Mutations in a minibinder directed at a fungal velvet domain

The target was a velvet domain-containing protein from the fungal order Hypocreales.

Target sequence, possibly one domain of the protein: MPTKVSYMSTARTHHHHTQERHHAPRIMPDITIGVQPPKRTRAGACLYPPVVAKQSVRESDPDVDYFATAVLLDRQGSVVDGFLEGTKAASRFEVAQSKTAPASFVFPFTDLSISQLGTYTIRVDVYQVSPGDSAGAALVEQLATRVVSVFDADIPSETPSDEERSLMRRARDAGLPMPSSP

Starting minibinder, 63 residues: MTEWEKEFEKLIKKMKTNGISRDLIEALKQMIEQAVSRGKSDEKIFRILKAFEKILKEKLAQR

Predicted complex (target, then binder):
């Protein structure tokens, strides 16, 4: 169930005394696909560039954890089982700020491959895990990658964009095993 | 067997019984393996299991 648990009403709803009074934060998704998989890949080949979801830092609660999962979708948006190989679960990692970019979080999927010919997207589901039994997990974002076409042929490597390379470099500097071009 | 290991096995069986995709079941196993290898406390592991249990409940409610 894709729900935007944190999204706010697009219209003013109440002026009730029970609400906190402060400047309203921007109501935009703060999680995106920061590094896209290749448009075309060979069946069984490790995806390069890797799939990396990126989360902007807003406020951090040290008791709240996040994780993400990756699943393969067909062109109709239905889950396709058994054809996505690799590590399909990701913890959240912090990537330090630089002169040109603020600190951010990443959910890296660095060893995925697709074993079946066809046309797919990879859907990244991001979950927030709060303390206590009653809090449970909440699905806070669902993101689909661009389309990946899978062939039974050698496919030239794609070059990540400058923005994607910057994020990959900062992740590598944080100690994450980012792949190099095959 | 520890308490979270018992809950983990129960959840895996429940997901399989309810036809949850193999890829999502594998993702759960991978997340638990990562948590153990990183030395996460039993409490944090229980939170992950509860997160997946809620995911399962929501998927079943959507039928």
């Amino acid at each position: 169930m894709p729900t935007k648990v944190s999204y706010m009403s697009t219209a003013r709803t109440h002026h009730h005394h029970t609400q906190e009074r402060h400047h309203a934060p921007r109501i935009m998704p703060d999680i995106t696909i920061g590094v896209q998989p290749p448009k075309r890949t060979r069946a069984g080949a490790c995806l390069y560039p890797p799939v990396v979801a990126k989360q902007s830092v807003r406020e951090s609660d040290p008791d709240v954890d996040y994780f993400a999962t990756a699943v393969l979708l067909d062109r109709q948006g239905s889950v396709v089982d058994g054809f996505l190989e690799g590590t399909k679960a990701a913890s959240r990692f912090e990537v330090a700020q630089s002169k040109t970019a603020p600190a951010s979080f990443v959910f890296p999927f660095t060893d995925l491959s697709i074993s079946q010919l066809g046309t797919y997207t990879i859907r990244v589901d991001v979950y927030q895990v709060s303390p206590g039994d009653s809090a449970g997990a909440a699905l806070v974002e669902q993101l689909a990658t661009r389309v990946v076409s899978v062939f039974d042929a050698d496919i030239p490597s794609e070059t990540p964009s400058d923005e994607e390379r910057s994020l990959m470099r900062r992740a590598r500097d944080a100690g994450l095993p980012m792949p190099s071009s095959p | 067997m520890t308490e979270w290991e018992k809950e983990f096995e129960k959840l895996i069986k429940k997901m399989k019984t309810n036809g949850i995709s193999r890829d999502l079941i594998e993702a759960l196993k991978q997340m638990i393996e990562q948590a153990v290898s990183r030395g996460k406390s039993d409490e944090k592991i229980f939170r992950i299991l509860k997160a997946f249990e809620k995911i399962l409940k929501e998927k079943l409610a959507q039928r």

The site on the target combined strands bearing F67, T69, Y127 and V129 with neighboring loops, notably the stretch from V79 to S91. The binder met it mainly through helices 2 and 3. None of these binders was made or assayed, and all structures and binding effects were computed.

1. The first candidate carried L24→Y and R47→Y and was predicted to be neutral, so the starting design was retained. Binder position 24, previously without steady contact, only grazed target Y127. Y47 stayed against target P131 and exchanged a hydrogen bond to the target backbone at D63 for one at G132, perhaps an even trade.

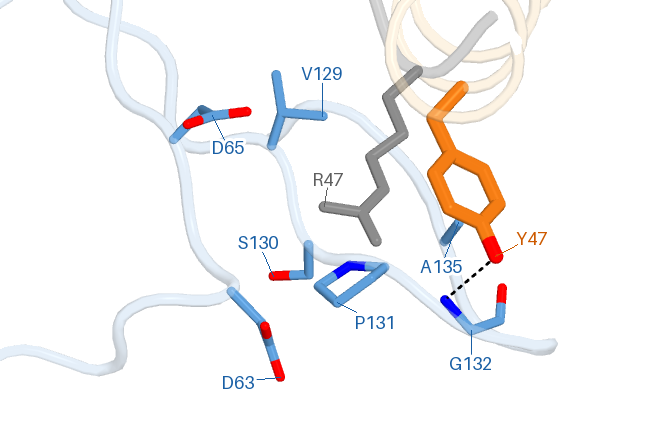
R47→Y near target D63, P131 and G132, with the old side chain gray, the new one orange and target residues blue. Only one of the repeated predictions is pictured each time, with dashes for its possible hydrogen bonds; the description keeps to bonds found in a majority of the models.

2. M31→V, in helix 2, was predicted to be beneficial and was carried forward. Methionine had rested against target F67, A89 and A90, and valine kept F67 and A89. A compact, less flexible side chain may have suited this nonpolar patch. Elsewhere, binder K40 gained a salt bridge to target D65.

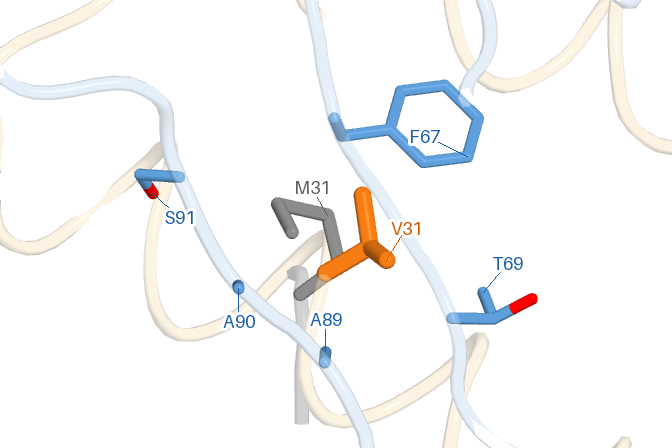
M31→V beside target F67, A89 and A90.

3. S21→P and I55→V were together computed to be favorable, and both were kept. In the loop before helix 2, proline added target V79 to serine's contact with target D81 and may have stiffened the backbone. In helix 3, valine met target Y127 more lightly than isoleucine had. Their contributions could not be separated.

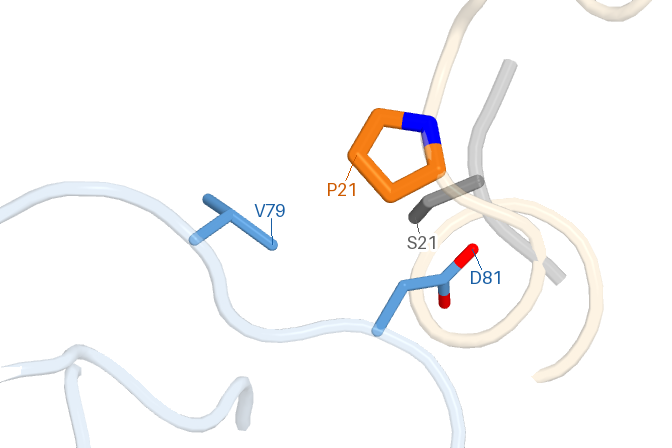
S21→P beside target V79 and D81.

4. R22→N with E58→K was expected to leave affinity about unchanged, and the candidate was set aside. N22 lost arginine's salt bridge to target D81 but preserved the backbone hydrogen bond, which may have mattered more. Binder position 58 made no steady contact with either charge.

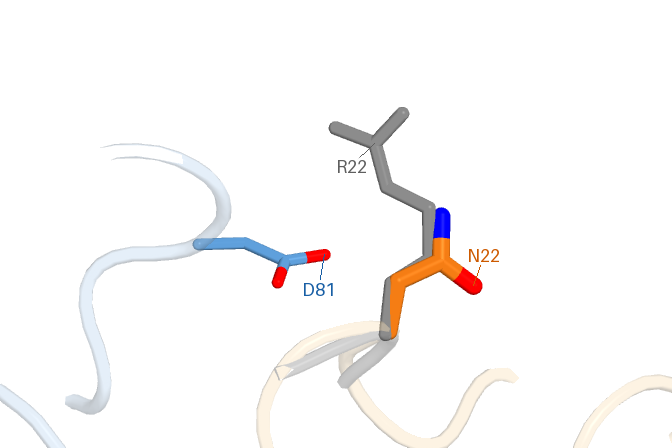
R22→N opposite target D81.

5. A51→V with E58→K was expected to enhance affinity and became the best design so far. In helix 3, alanine had only brushed target A138, whereas valine settled against both A138 and Y127. Binder K58 again lacked a steady partner, so better filling at position 51 was the likelier cause, although it was not tried alone.

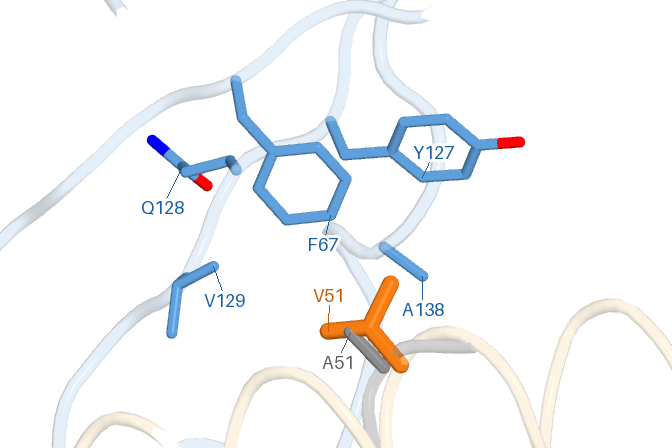
A51→V among target F67, Y127, V129 and A138.

6. K44→Q and F52→L, both in helix 3, were predicted to be neutral and were not adopted. Glutamine gave up only glancing contacts around target D65. Leucine kept target F67 while losing Y127, suggesting that binder position 52 did not require an aromatic ring.

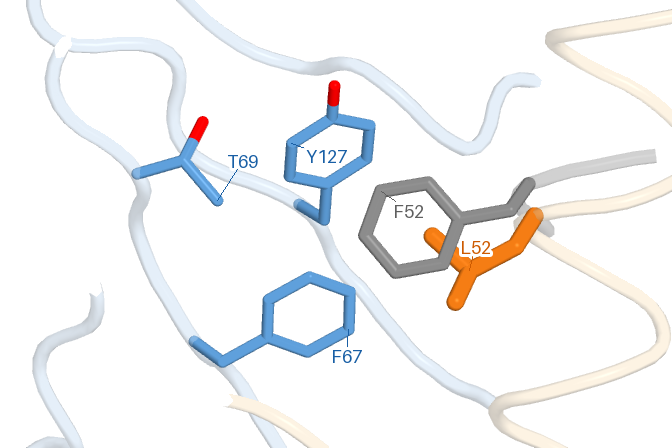
F52→L near target F67, T69 and Y127.

7. The candidate bearing K50→R and K59→E was computed to be favorable, and both mutations were carried forward. Neither lysine had steadily engaged the target, nor did R50. E59 formed a salt bridge with target R123, despite lying near the like-charged target D125. That pairing plausibly secured the end of helix 3, though a contribution from R50 could not be excluded.

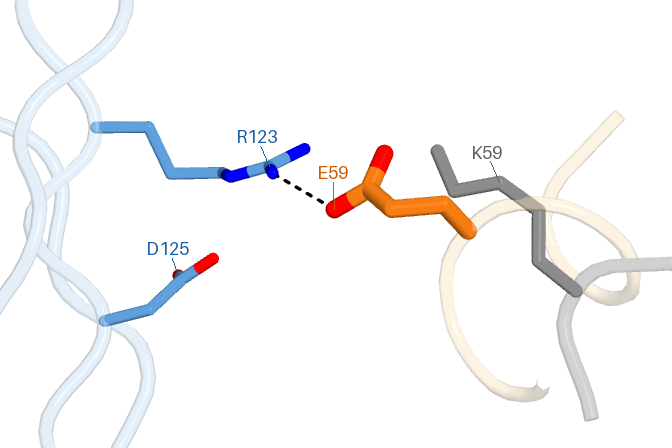
K59→E facing target R123 and D125.

8. For R22→N with L28→R, the predicted effect was neutral, and neither was kept. Binder position 22 again lost its salt bridge to target D81 while holding the backbone bond. Binder L28 had skimmed target F67 and T69, whereas arginine hydrogen-bonded to target Y127, without evident net benefit.

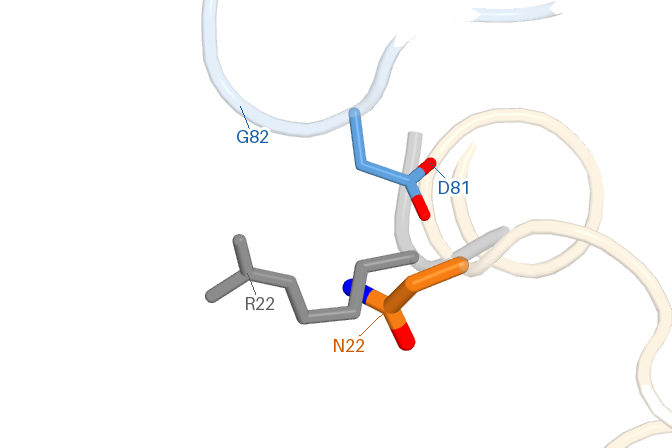
R22→N beside target D81 and G82.

9. R47→Y and K54→F were predicted to be deleterious and were discarded. Y47 maintained contact with target P131. Phenylalanine lay against target Y127 and L139 but could not reproduce lysine's hydrogen bonds to the target backbone at S134 and G136. Since Y47 had been tolerated in candidate 1, suspicion fell mainly on position 54.

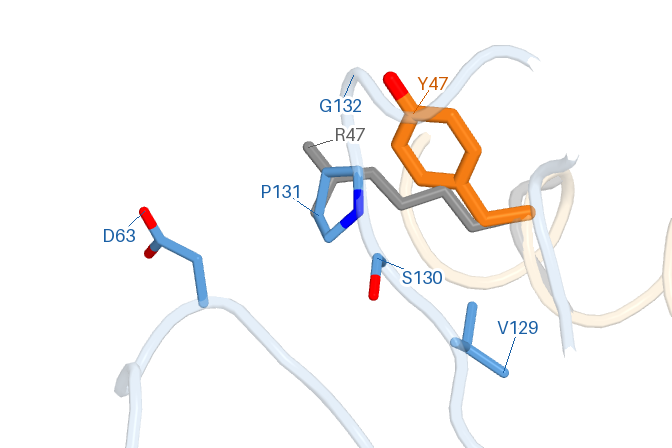
R47→Y near target V129, P131 and G132.

10. L28→T with K54→Q was computed to make little difference, leaving the best design so far in place. Threonine found a hydrogen bond to target Y7, while glutamine replaced lysine's loop hydrogen bonds with a contact at target A135. Those bonds were apparently dispensable here, or their loss was offset.

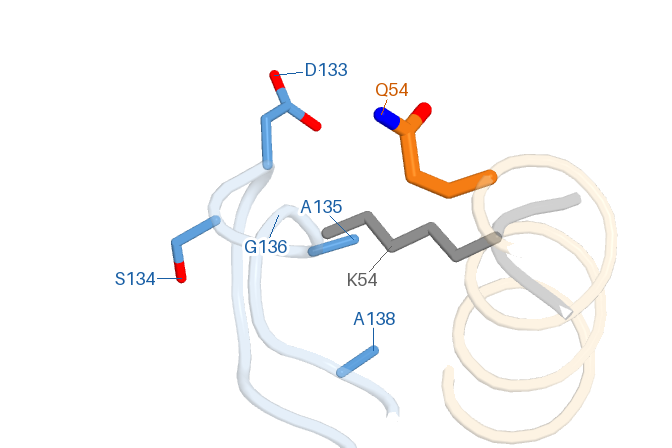
K54→Q beside target S134, A135 and G136.

11. E26→R and Q34→M, both in helix 2, were expected to reduce affinity and were dropped. Arginine put a positive charge beside target K88, where glutamate had been complementary. Methionine covered target A89 to S91 but forfeited glutamine's hydrogen bonds to S91 and the A89 backbone. Either change could have been responsible.

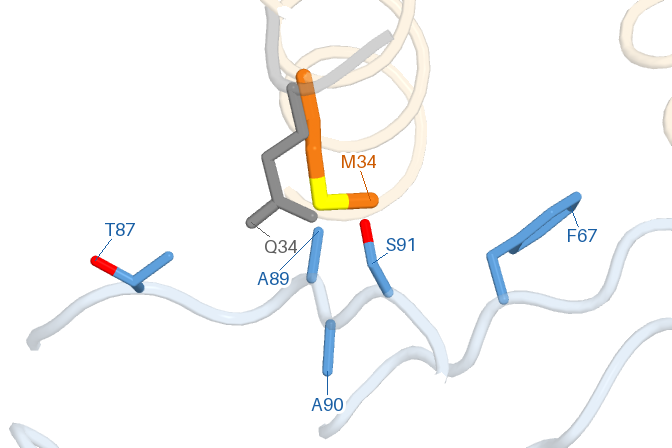
Q34→M alongside target A89, A90 and S91.

12. D23→Q with E26→M was computed to be unfavorable and was not retained. Q23 removed a negative charge near target D81, but its hydrogen bonds to the target backbone moved from G82, F83 and L84 to L72 and V80. M26 lost contact with target K88. Relieving the repulsion apparently did not repay these disturbances.

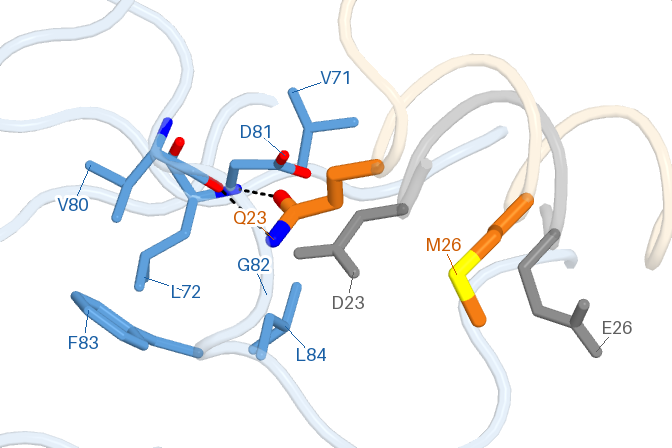
D23→Q and E26→M with target L72 and V80 through L84.

13. K44→Q alone was predicted to be neutral and was left out. Lysine had only a marginal contact with target D65, and glutamine had no steady one. Position 44 thus appeared peripheral, which also supported reading F52→L in candidate 6 as tolerated.

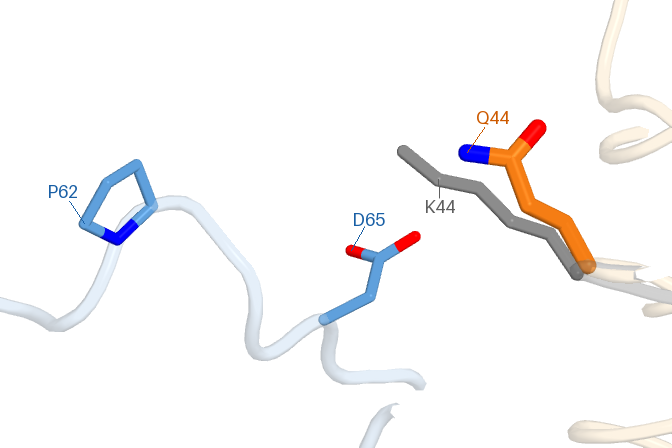
K44→Q near target P62 and D65.

14. R47→V and K58→Q were expected to hurt, and neither was adopted. In the best design so far, binder K58 had come to form a salt bridge with target D125, hydrogen-bond to target Y127 and lean on target L139. Glutamine did none of this. Binder position 47 also shifted from target P131 to V129, so the cause remained ambiguous.

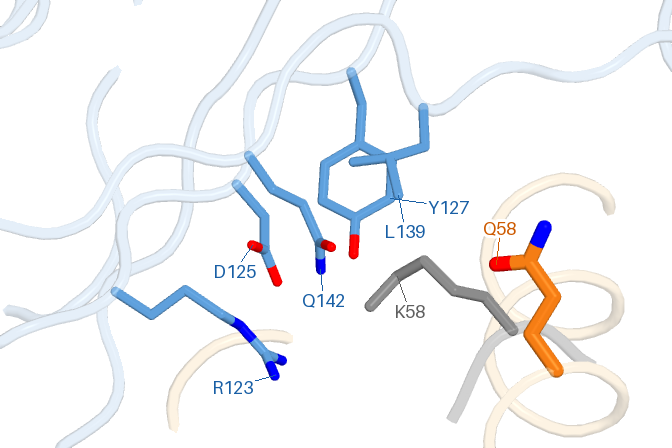
K58→Q near target R123, D125, Y127 and L139.

15. Combining L28→M with Q34→M was predicted to be deleterious, and the candidate was rejected. The binder shifted on the target, M28 found no steady partner, and M34 again lacked the hydrogen bonds to target A89 and S91. Together with candidate 11, this suggested a need for polarity at position 34.

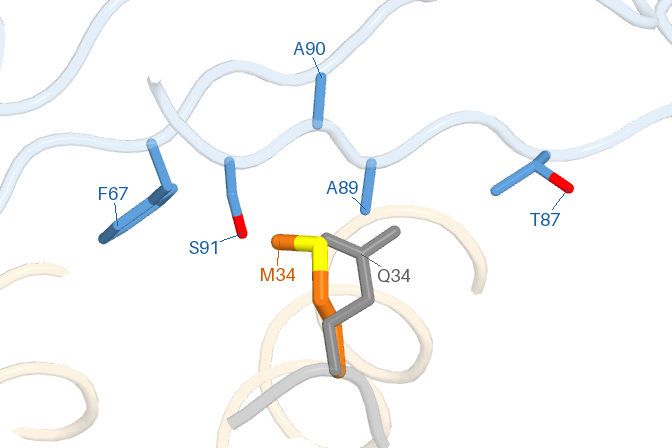
Q34→M near target T87, A89 and S91.

16. L28→R with K58→D was computed to be neutral and was not carried forward. Aspartate lost all of lysine's steady contacts, while R28 again hydrogen-bonded to target Y127. Either that bond compensated, or K58 mattered less than its contacts implied and candidate 14 had suffered from V47.

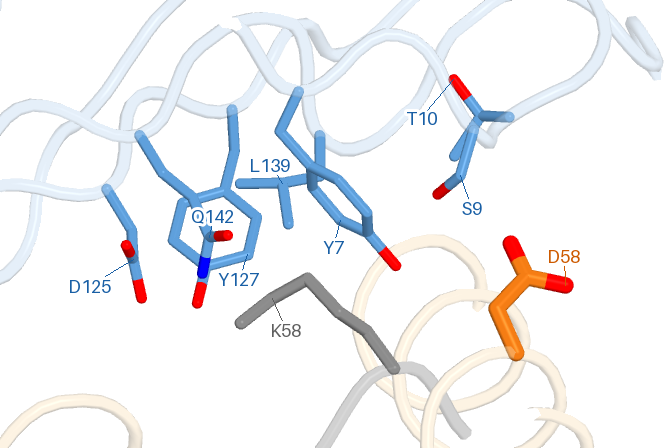
K58→D near target D125, Y127 and L139.

17. Q34→W and E59→W were expected to reduce affinity sharply and were discarded. W34 lay against target S91 without glutamine's hydrogen bonds, and W59 traded the salt bridge to target R123 for contact with target V79. Replacing polar pairings with bulky rings on both helices probably explained the large penalty.

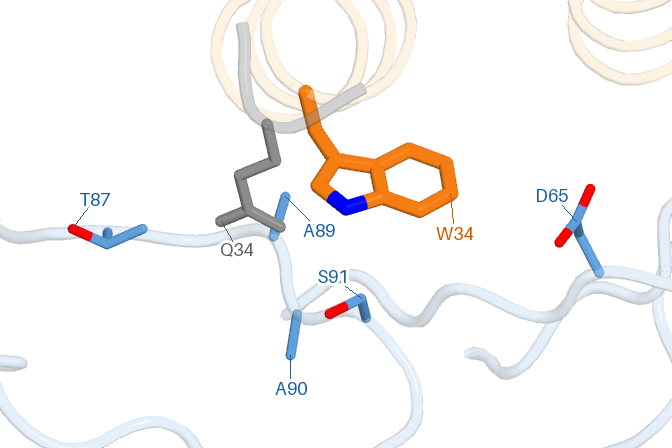
Q34→W beside target A89, A90 and S91.

The best design overall was candidate 7, with a confidently modelled interface and a large predicted improvement over the start. It carried S21→P, M31→V, K50→R, A51→V, I55→V, E58→K and K59→E.

Final sequence: MTEWEKEFEKLIKKMKTNGIPRDLIEALKQVIEQAVSRGKSDEKIFRILRVFEKVLKKELAQR

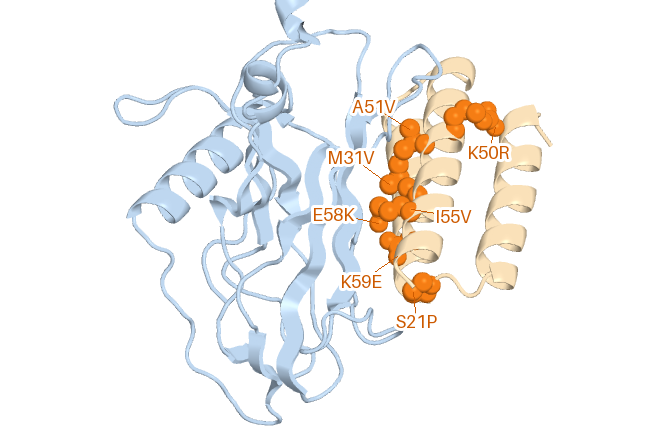
The final complex, with the target pale blue, the binder pale orange and side chains that differ from the start as orange spheres.

The predictions favored a compact nonpolar center bordered by polar contacts. Binder V31, V51, F52 and V55 covered the target surface around F67, Y127 and V129, with leucine apparently acceptable at 52. Along the target's V79 to S91 loop, the favored binder had proline at 21, a backbone hydrogen bond from 22, hydrogen-bonding side chains at D23, Q30 and Q34, and glutamate at 26 beside target K88. At the end of helix 3, binder E59 and K58 complemented target R123 and D125, although the case for K58 was mixed.

The side chains at binder positions 22 and 44 seemed to matter little. The changes to avoid, all inferred from paired mutations, were nonpolar or bulky replacements for Q34, aromatic rings at 54 or 59, loss of the acidic side chains at 23 and 26, and valine at 47 combined with glutamine at 58.